# Reading the interface of a minibinder with dihydrofolate reductase

The target was dihydrofolate reductase from Pseudomonadota, the enzyme that reduces dihydrofolate to tetrahydrofolate.

Target sequence: MKPRIALIAAAASNGVIGLDGGMPWHISADLKYFKSVTMGAPVIMGRKTYASIGFALPGRANIVITRDREFSSDDADVVHDVVAGLRKAQAIAEIDGSAEVFVIGGAEIYAQALTGADRIYLTEIDDDFPGDAFFPDVDSTQWREVSREPHAPESQGGPAFSFVVYNRLR

Starting minibinder, 77 residues: QNFMTTQEFFLYLYYMTIYAEKLKELLKKGEPLDGSAQKELDKIVKEMEEEGFSPELIKAFKEQMRELEKEFEEELQ

Backbone model:
């Protein structure tokens, strides 16, 4: 049984996932959701995302994708393309008994990994936000919504949001 | 207004994890959650202040950790 390849992200209605190295929202429930969904499983990210985080996420394998062959890290596994990253994450997950591996960004890595992904965990934020990074289109001919958990805004004037799960159609 | 840097997002998750492990430790020892848990929370808040978290984010974090405490206490029943 091969571990599933999953993407996890939060995106605005207009597809925005980031602005200026951050996100223009704070949703406490999404932080808890991200932790609960990804806890203990390998995570895969681009070099820019790793740099923005500034540390390896504890308690799990961290895999960093970069074309810079001189880049190294004491606390993360470095690979040089998306296929290598997904393959390494799945191998680690098989040994560890994890059912899934998670691509956590950024935008370029999501777009490249989407072709091979089995599942998308998408927090859909019910408003438009300004941004410079976007989640790839979730094509309904290739992806089926299998779960939707709607939430009211956490604060007055804040956005409603939903935790949505998509499975690849086979 | 409600901006959160990528580093802040993941530091917040890290601090949640640290606090959850402290609560598990206290419950395993049979200790009350109100004394030693509060000391750990105060330490985390001080680190969040040093990292430049806004008062609004720190308030949200404290509120979320109180909810986590309630979840752990309910598991004892």
């Amino acid at each position: 049984m091969k571990p599933r390849i999953a993407l996890i992200a939060a995106a605005a209605s207009n597809g925005v996932i980031g602005l200026d190295g951050g996100m223009p929202w704070h949703i406490s429930a999404d932080l808890k959701y991200f932790k609960s969904v990804t806890m203990g499983a390998p995570v895969i990210m681009g070099r820019k995302t790793y740099a923005s985080i500034g540390f390896a996420l504890p308690g799990r394998a961290n895999i960093v994708i970069t074309r810079d062959r001189e880049f190294s890290s004491d606390d993360a596994d470095v690979v040089h393309d998306v296929v290598a990253g997904l393959r390494k994450a799945q191998a680690i997950a098989e040994i560890d008994g994890s059912a899934e591996v998670f691509v956590i960004g950024g935008a370029e890595i999501y777009a490249q990994a989407l072709t091979g992904a089995d599942r998308i965990y998408l927090t859909e934020i019910d408003d438009d936000f300004p941004g410079d990074a976007f989640f790839p289109d979730v094509d309904s001919t290739q992806w089926r919504e299998v779960s939707r958990e709607p939430h009211a805004p956490e604060s007055q004037g804040g956005p409603a949001f939903s935790f949505v799960v998509y499975n690849r159609l086979r | 207004q409600n901006f959160m840097t990528t580093q802040e997002f993941f530091l917040y998750l890290y601090y949640m994890t640290i606090y959850a492990e402290k609560l598990k430790e206290l419950l395993k020892k049979g200790e009350p959650l109100d004394g030693s848990a509060q000391k750990e929370l105060d330490k985390i808040v001080k680190e969040m202040e040093e990292e430049g978290f806004s008062p609004e984010l720190i308030k949200a974090f404290k509120e979320q950790m109180r909810e986590l405490e309630k979840e752990f206490e309910e598991e004892l029943q």

All structures and all effects of substitutions described here were predicted by computation rather than measured.

The starting design laid its N-terminal loop along a target loop, with binder Asn2, Met4 and nearby Thr6 making backbone hydrogen bonds to target Gly21, Met23, Trp25 and His26. Helix 1 presented a hydrophobic face, from Phe9 to Met16, to a surface that included target Leu31, Phe34, Ile53 and Phe55. From helix 3, binder Leu57, Gln64 and Glu71 reached target His26, Ser28 and Lys32, respectively. Each mutant was built on the best design so far, called the reference, and compared with it.

1. Compared with the starting reference, the binder carrying M16Q and A60N showed a large loss of predicted affinity. Binder Met16 had rested against target Leu31, Lys32 and Lys35, while Ala60 in helix 3 only grazed target His26 and Ser28. The mutant could not be placed reliably. Polar glutamine may have suited the patch less well than methionine, but the two substitutions were not separated.

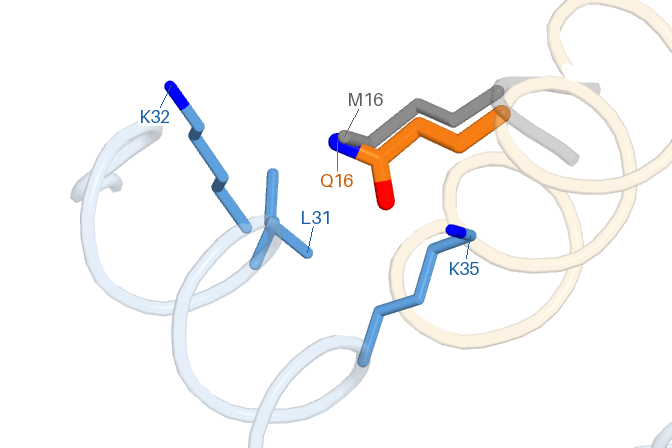
M16Q beside target Leu31, Lys32 and Lys35, with the old side chain gray, the new one orange and target residues blue. Throughout, dashed lines are the polar contacts of just the one model drawn; the text goes by what most predictions agree on, which may be fewer bonds.

2. Against the reference, T6I with Q64W was predicted to make a far poorer binder. Binder Thr6 and Gln64 had hydrogen-bonded to the backbone of target Gly21 and Ser28, respectively. No dependable bound structure emerged. Both substitutions put larger, more hydrophobic groups at polar contacts, and either could have been responsible.

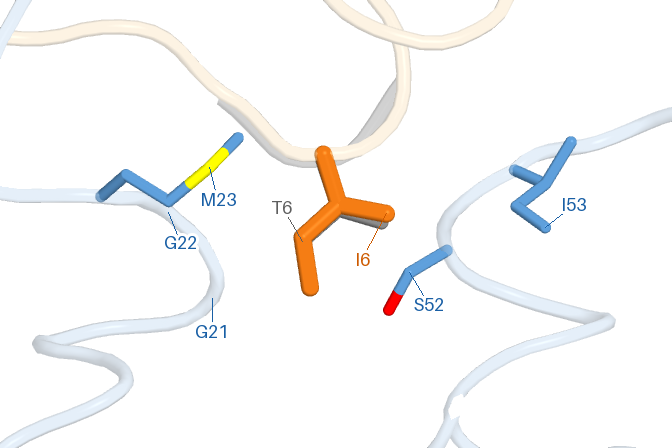
T6I with target Gly21, Gly22, Met23, Ser52 and Ile53.

3. For M16P, the prediction was sharply reduced binding. The mutant found no convincing position on the target. Proline lacks methionine's reach toward target Leu31, Lys32 and Lys35, and it cannot donate a helical backbone hydrogen bond, so it may have both removed packing and distorted helix 1.

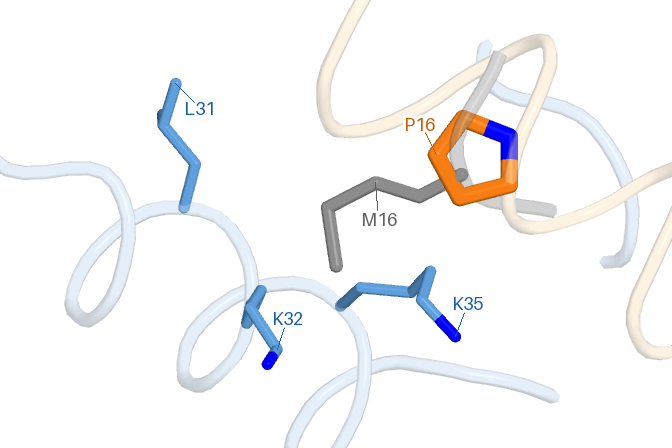
M16P with target Leu31, Lys32 and Lys35.

4. The modelled interaction between the target and the M16I, E71K mutant suffered greatly. Binder Glu71 had formed a salt bridge with target Lys32, which a lysine would be expected to repel. Isoleucine kept position 16 hydrophobic but made it shorter and branched. With the bound arrangement uncertain, neither substitution could be singled out.

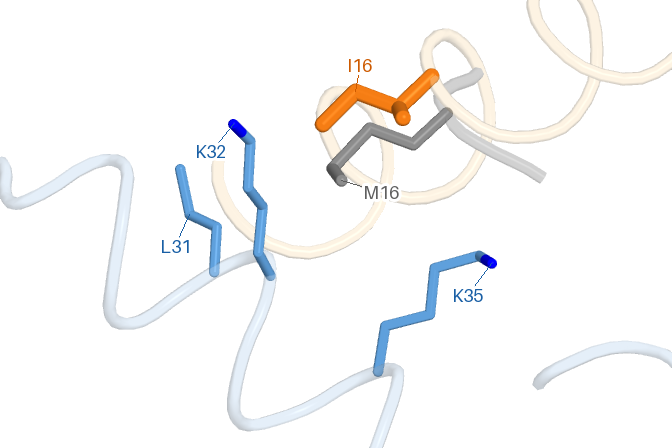
M16I with target Leu31, Lys32 and Lys35.

5. Relative to the reference, the binder carrying T6Y and F10M lost much of its predicted affinity. Binder Phe10 had sat among target Phe34, Ile53, Phe55, Leu57 and Ile104. The mutant gave no trustworthy complex to inspect. Methionine may have filled that hydrophobic pocket poorly, or tyrosine may have crowded the space Thr6 had occupied beside target Gly21 and Ser52.

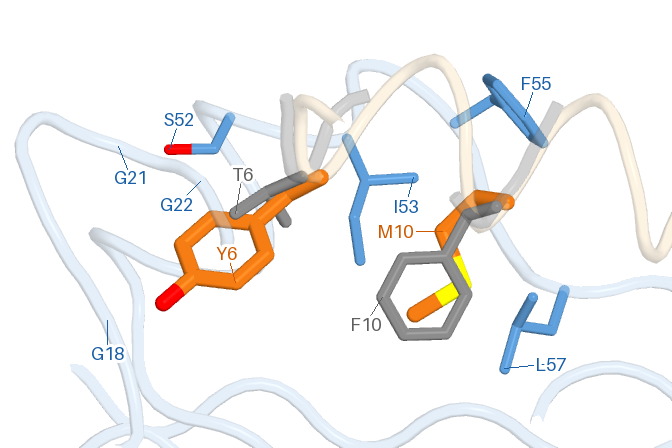
T6Y and F10M with target residues including Gly21, Ser52, Ile53, Phe55 and Leu57.

6. T5H with M16Q was predicted to leave a much weaker binder than the reference. Thr5, in the binder's loop, had only brushed target Gly21, Gly22 and Met23, and the mutant's placement was unresolved. Every mutant that replaced Met16 had fared badly, suggesting that its long, flexible, nonpolar side chain mattered, although only proline was tested alone.

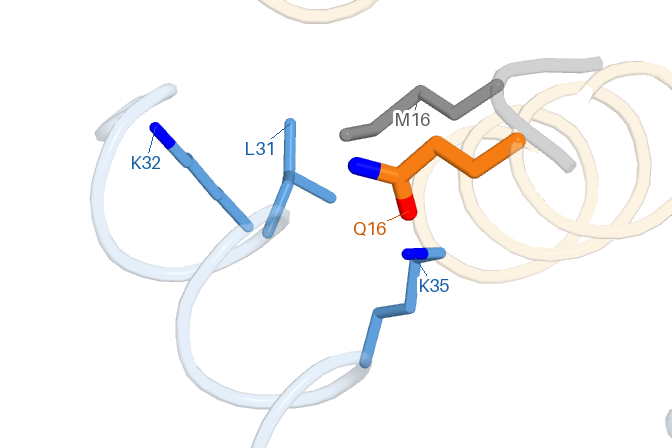
M16Q with target Leu31, Lys32 and Lys35.

7. For L13V, the prediction was enhanced binding. In helix 1, Leu13 had contacted target Leu31 and Phe34; Val13 kept both and added Lys35. A smaller residue gaining a neighbor may seem odd, but trimming a side chain can let a helix settle closer, which plausibly happened here. This mutant became the reference.

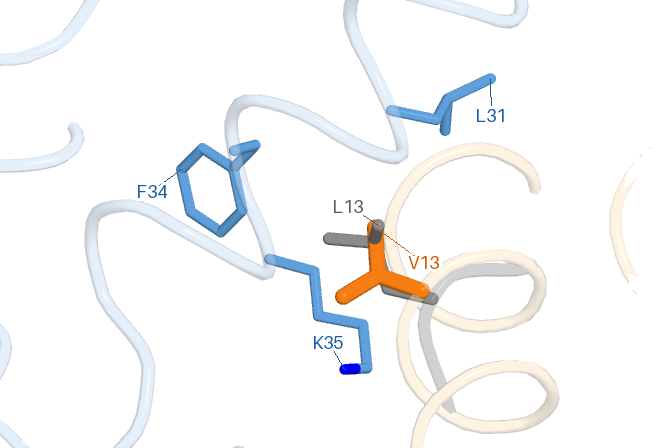
L13V with target Leu31, Phe34 and Lys35.

8. The computed interaction with the F3Y, E71D mutant suffered. In the binder's loop, Tyr3 kept phenylalanine's contacts with target Gly22 and Met23 and added hydrogen bonds to the backbone of target Leu19, Asp20 and Gly22. However, the shorter Asp71 lost the salt bridge to target Lys32, and binder Asn2 lost its backbone bond to target His26. Those losses may have outweighed the new bonds.

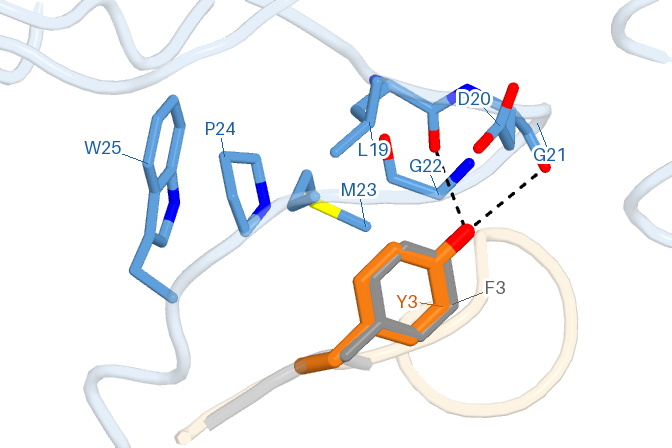
F3Y beside the target loop from Leu19 to Trp25.

9. Compared with the reference, the binder carrying F10D and L57K showed a steep drop in predicted affinity. Binder Phe10 had occupied the hydrophobic pocket, and binder Leu57 had leaned on target His26. No reliable placement was found. Burying aspartate's charge among nonpolar groups is costly and was a likely cause, though the lysine may have contributed.

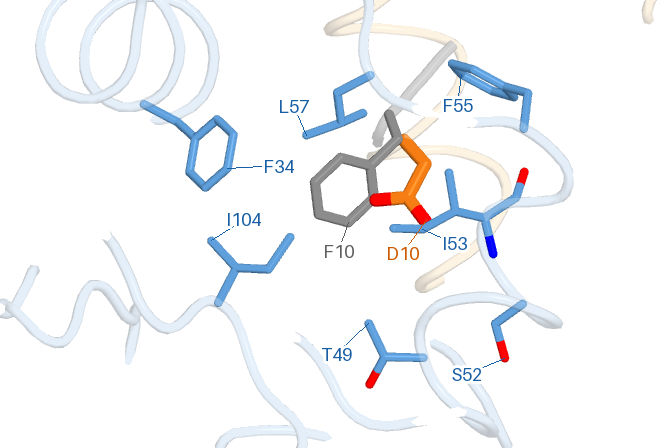
F10D, laid onto the earlier design's pose, with target residues including Phe34, Ile53, Leu57 and Ile104.

10. Against the reference, A20D was predicted to make a better binder. Ala20 in helix 1 had scarcely reached target Lys35, whereas the new aspartate formed a salt bridge with it. Here the added charge had a complementary partner, which probably explained the gain. A20D was carried forward with L13V.

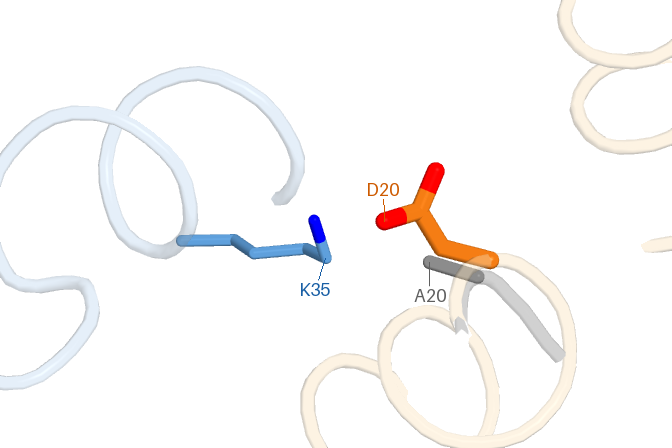
A20D with target Lys35.

11. The modelled interaction with the Q1N, Q7R mutant benefited. Binder residue 1 made no lasting target contact in either form. In helix 1, Arg7 lay against target Ile53 and hydrogen-bonded to its backbone, just as Gln7 had. The contacts did not explain the improvement, and both substitutions entered the reference.

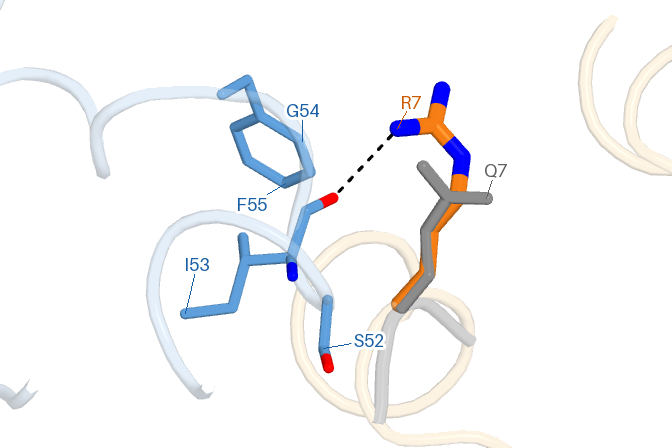
Q7R with target Ser52, Ile53, Gly54 and Phe55.

12. Relative to this new reference, the binder carrying R7L lost predicted affinity. Leu7 still touched target Ile53, but its side chain could not supply the hydrogen bond. Elsewhere, binder Thr17 gained contacts with target Met39, Pro58 and Arg60, while Val13 and Met16 left target Leu31 and Glu71 lost its salt bridge. The bond from position 7 may therefore have helped to seat the helix.

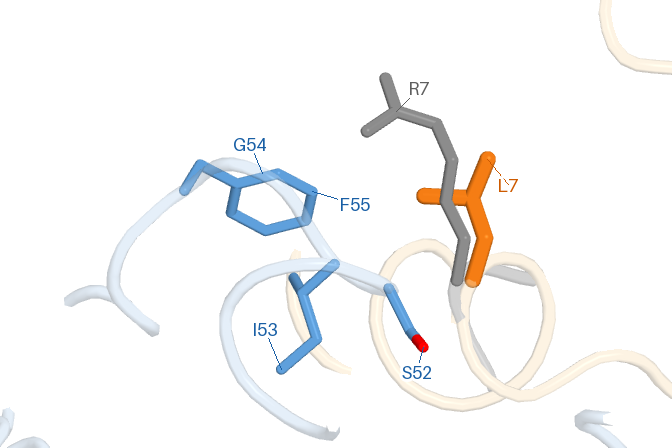
R7L with target Ser52, Ile53, Gly54 and Phe55.

13. For F10L, the prediction was reduced binding. Binder Leu10 retained target Ile53 and Leu57 and picked up Thr49, but no longer reached Phe34 or Ile104. Binder Arg7 moved its hydrogen bond from target Ile53 to Ser52, and Val13 lost target Leu31. Hydrophobicity alone seemed insufficient for a pocket that apparently suited the larger aromatic ring.

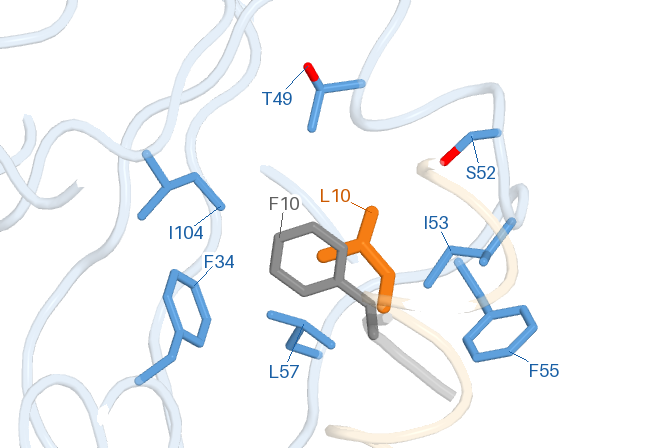
F10L with target residues including Phe34, Thr49, Ile53, Leu57 and Ile104.

14. The computed interaction with the M4L mutant weakened. Like methionine, binder Leu4 made a backbone bond to target Met23 and contacted His26 and Leu31, so its own contacts offered no explanation. A wider shift may have mattered: binder Val13 and Met16 lost target Leu31, and Arg7 lost its packing against target Ile53. New contacts from binder Phe3 to target Leu19, and from binder Gln64 and Glu67 to target Lys32, apparently did not compensate.

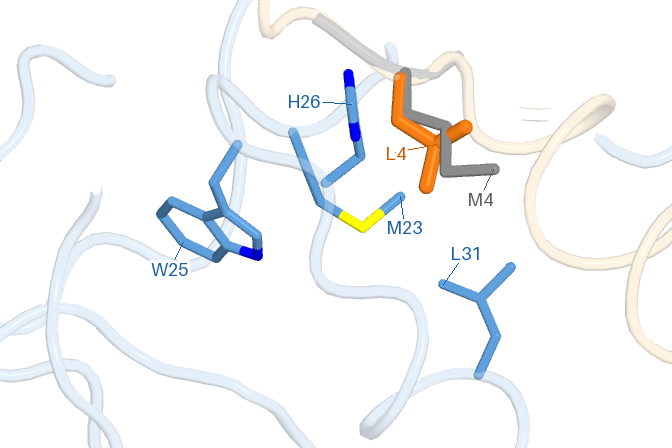
M4L with target Met23, Trp25, His26 and Leu31.

15. Compared with the reference, the binder carrying R7K and L57V showed lower predicted affinity. Binder Val57 preserved the contact with target His26, but Lys7 only skimmed target Ser52 and Ile53 and lost the hydrogen bond. Since glutamine had also made that bond, hydrogen-bond geometry seemed more important than positive charge, although a cost from L57V could not be excluded.

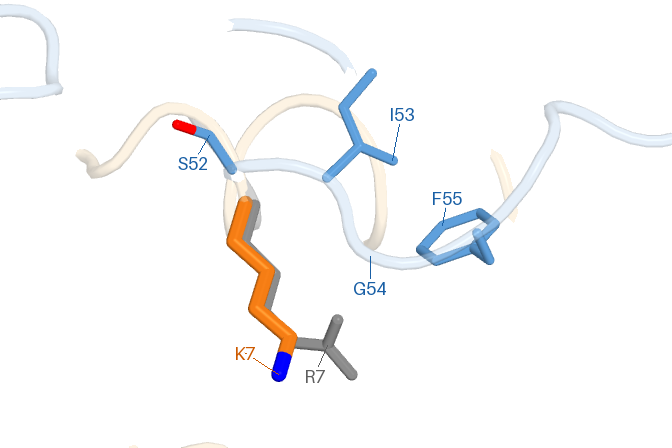
R7K with target Ser52, Ile53, Gly54 and Phe55.

16. Against the reference, Q64N was predicted to give a poorer binder. Binder Gln64 had nestled against target Ser28 and bonded to its backbone, whereas Asn64 made only marginal contact. Asparagine carries the same amide on a chain one carbon shorter, so the likely problem was reach.

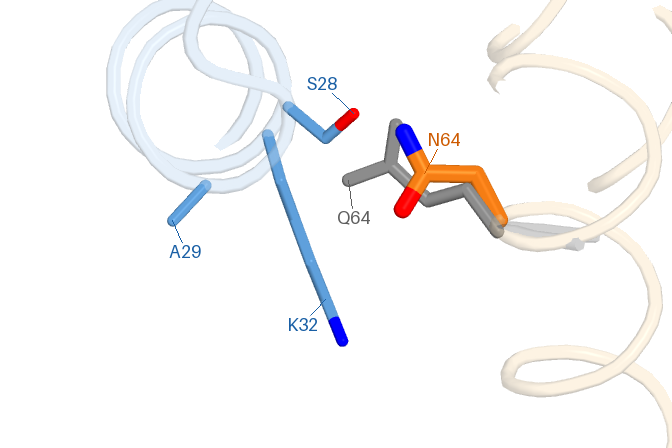
Q64N with target Ser28, Ala29 and Lys32.

17. For L11A with L68Q, the prediction was weaker binding. Ala11 in helix 1 still met target Phe55, and Gln68 in helix 3 hydrogen-bonded to target Lys32, which leucine had hardly touched. Binder Arg7, however, lost its packing against target Ile53. Alanine's smaller nonpolar surface may have cost more than the new bond returned, but the pair left that open.

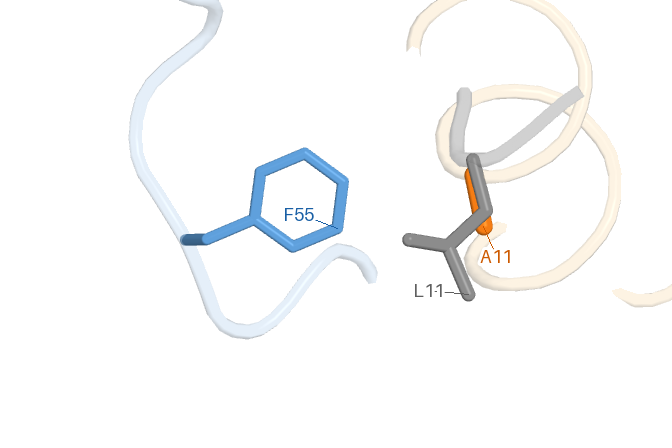
L11A with target Phe55.

The best design overall was mutant 11, carrying Q1N, Q7R, L13V and A20D. It was predicted to bind far better than the starting design, and its interface was modelled with confidence.

Final sequence: NNFMTTREFFLYVYYMTIYDEKLKELLKKGEPLDGSAQKELDKIVKEMEEEGFSPELIKAFKEQMRELEKEFEEELQ

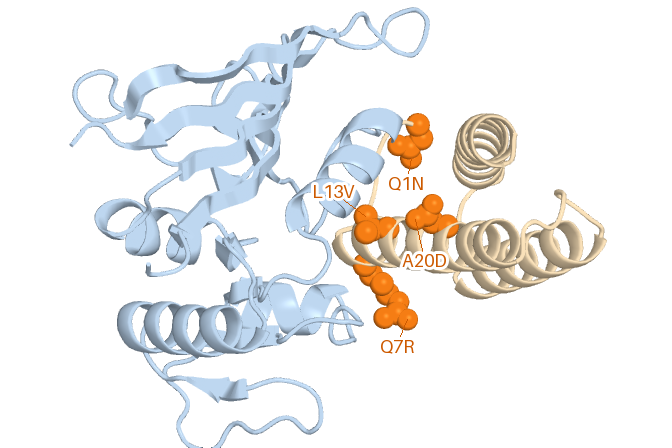
The final complex, with the target pale blue, the binder pale orange and side chains that differ from the start as orange spheres.

The predictions favored a hydrophobic helix face on target Leu31, Phe34 and Ile53, beside a loop paired with the target's backbone. On the binder, that meant aromatic Phe10 in the pocket, compact Val13, methionine at position 4 and probably 16, and perhaps leucine at 11. Binder Phe9, Tyr12 and Tyr14 also lined the interface but were never varied.

Around this core, the predictions favored polar side chains that reached a specific partner: binder Arg7 and Gln64 for the backbone of target Ile53 and Ser28, and binder Asp20 and probably Glu71 for target Lys35 and Lys32. They argued against proline in helix 1, a smaller residue in the Phe10 pocket and shortened hydrogen-bonding side chains. Less directly, they also argued against a buried charge at position 10 or a positive charge facing target Lys32.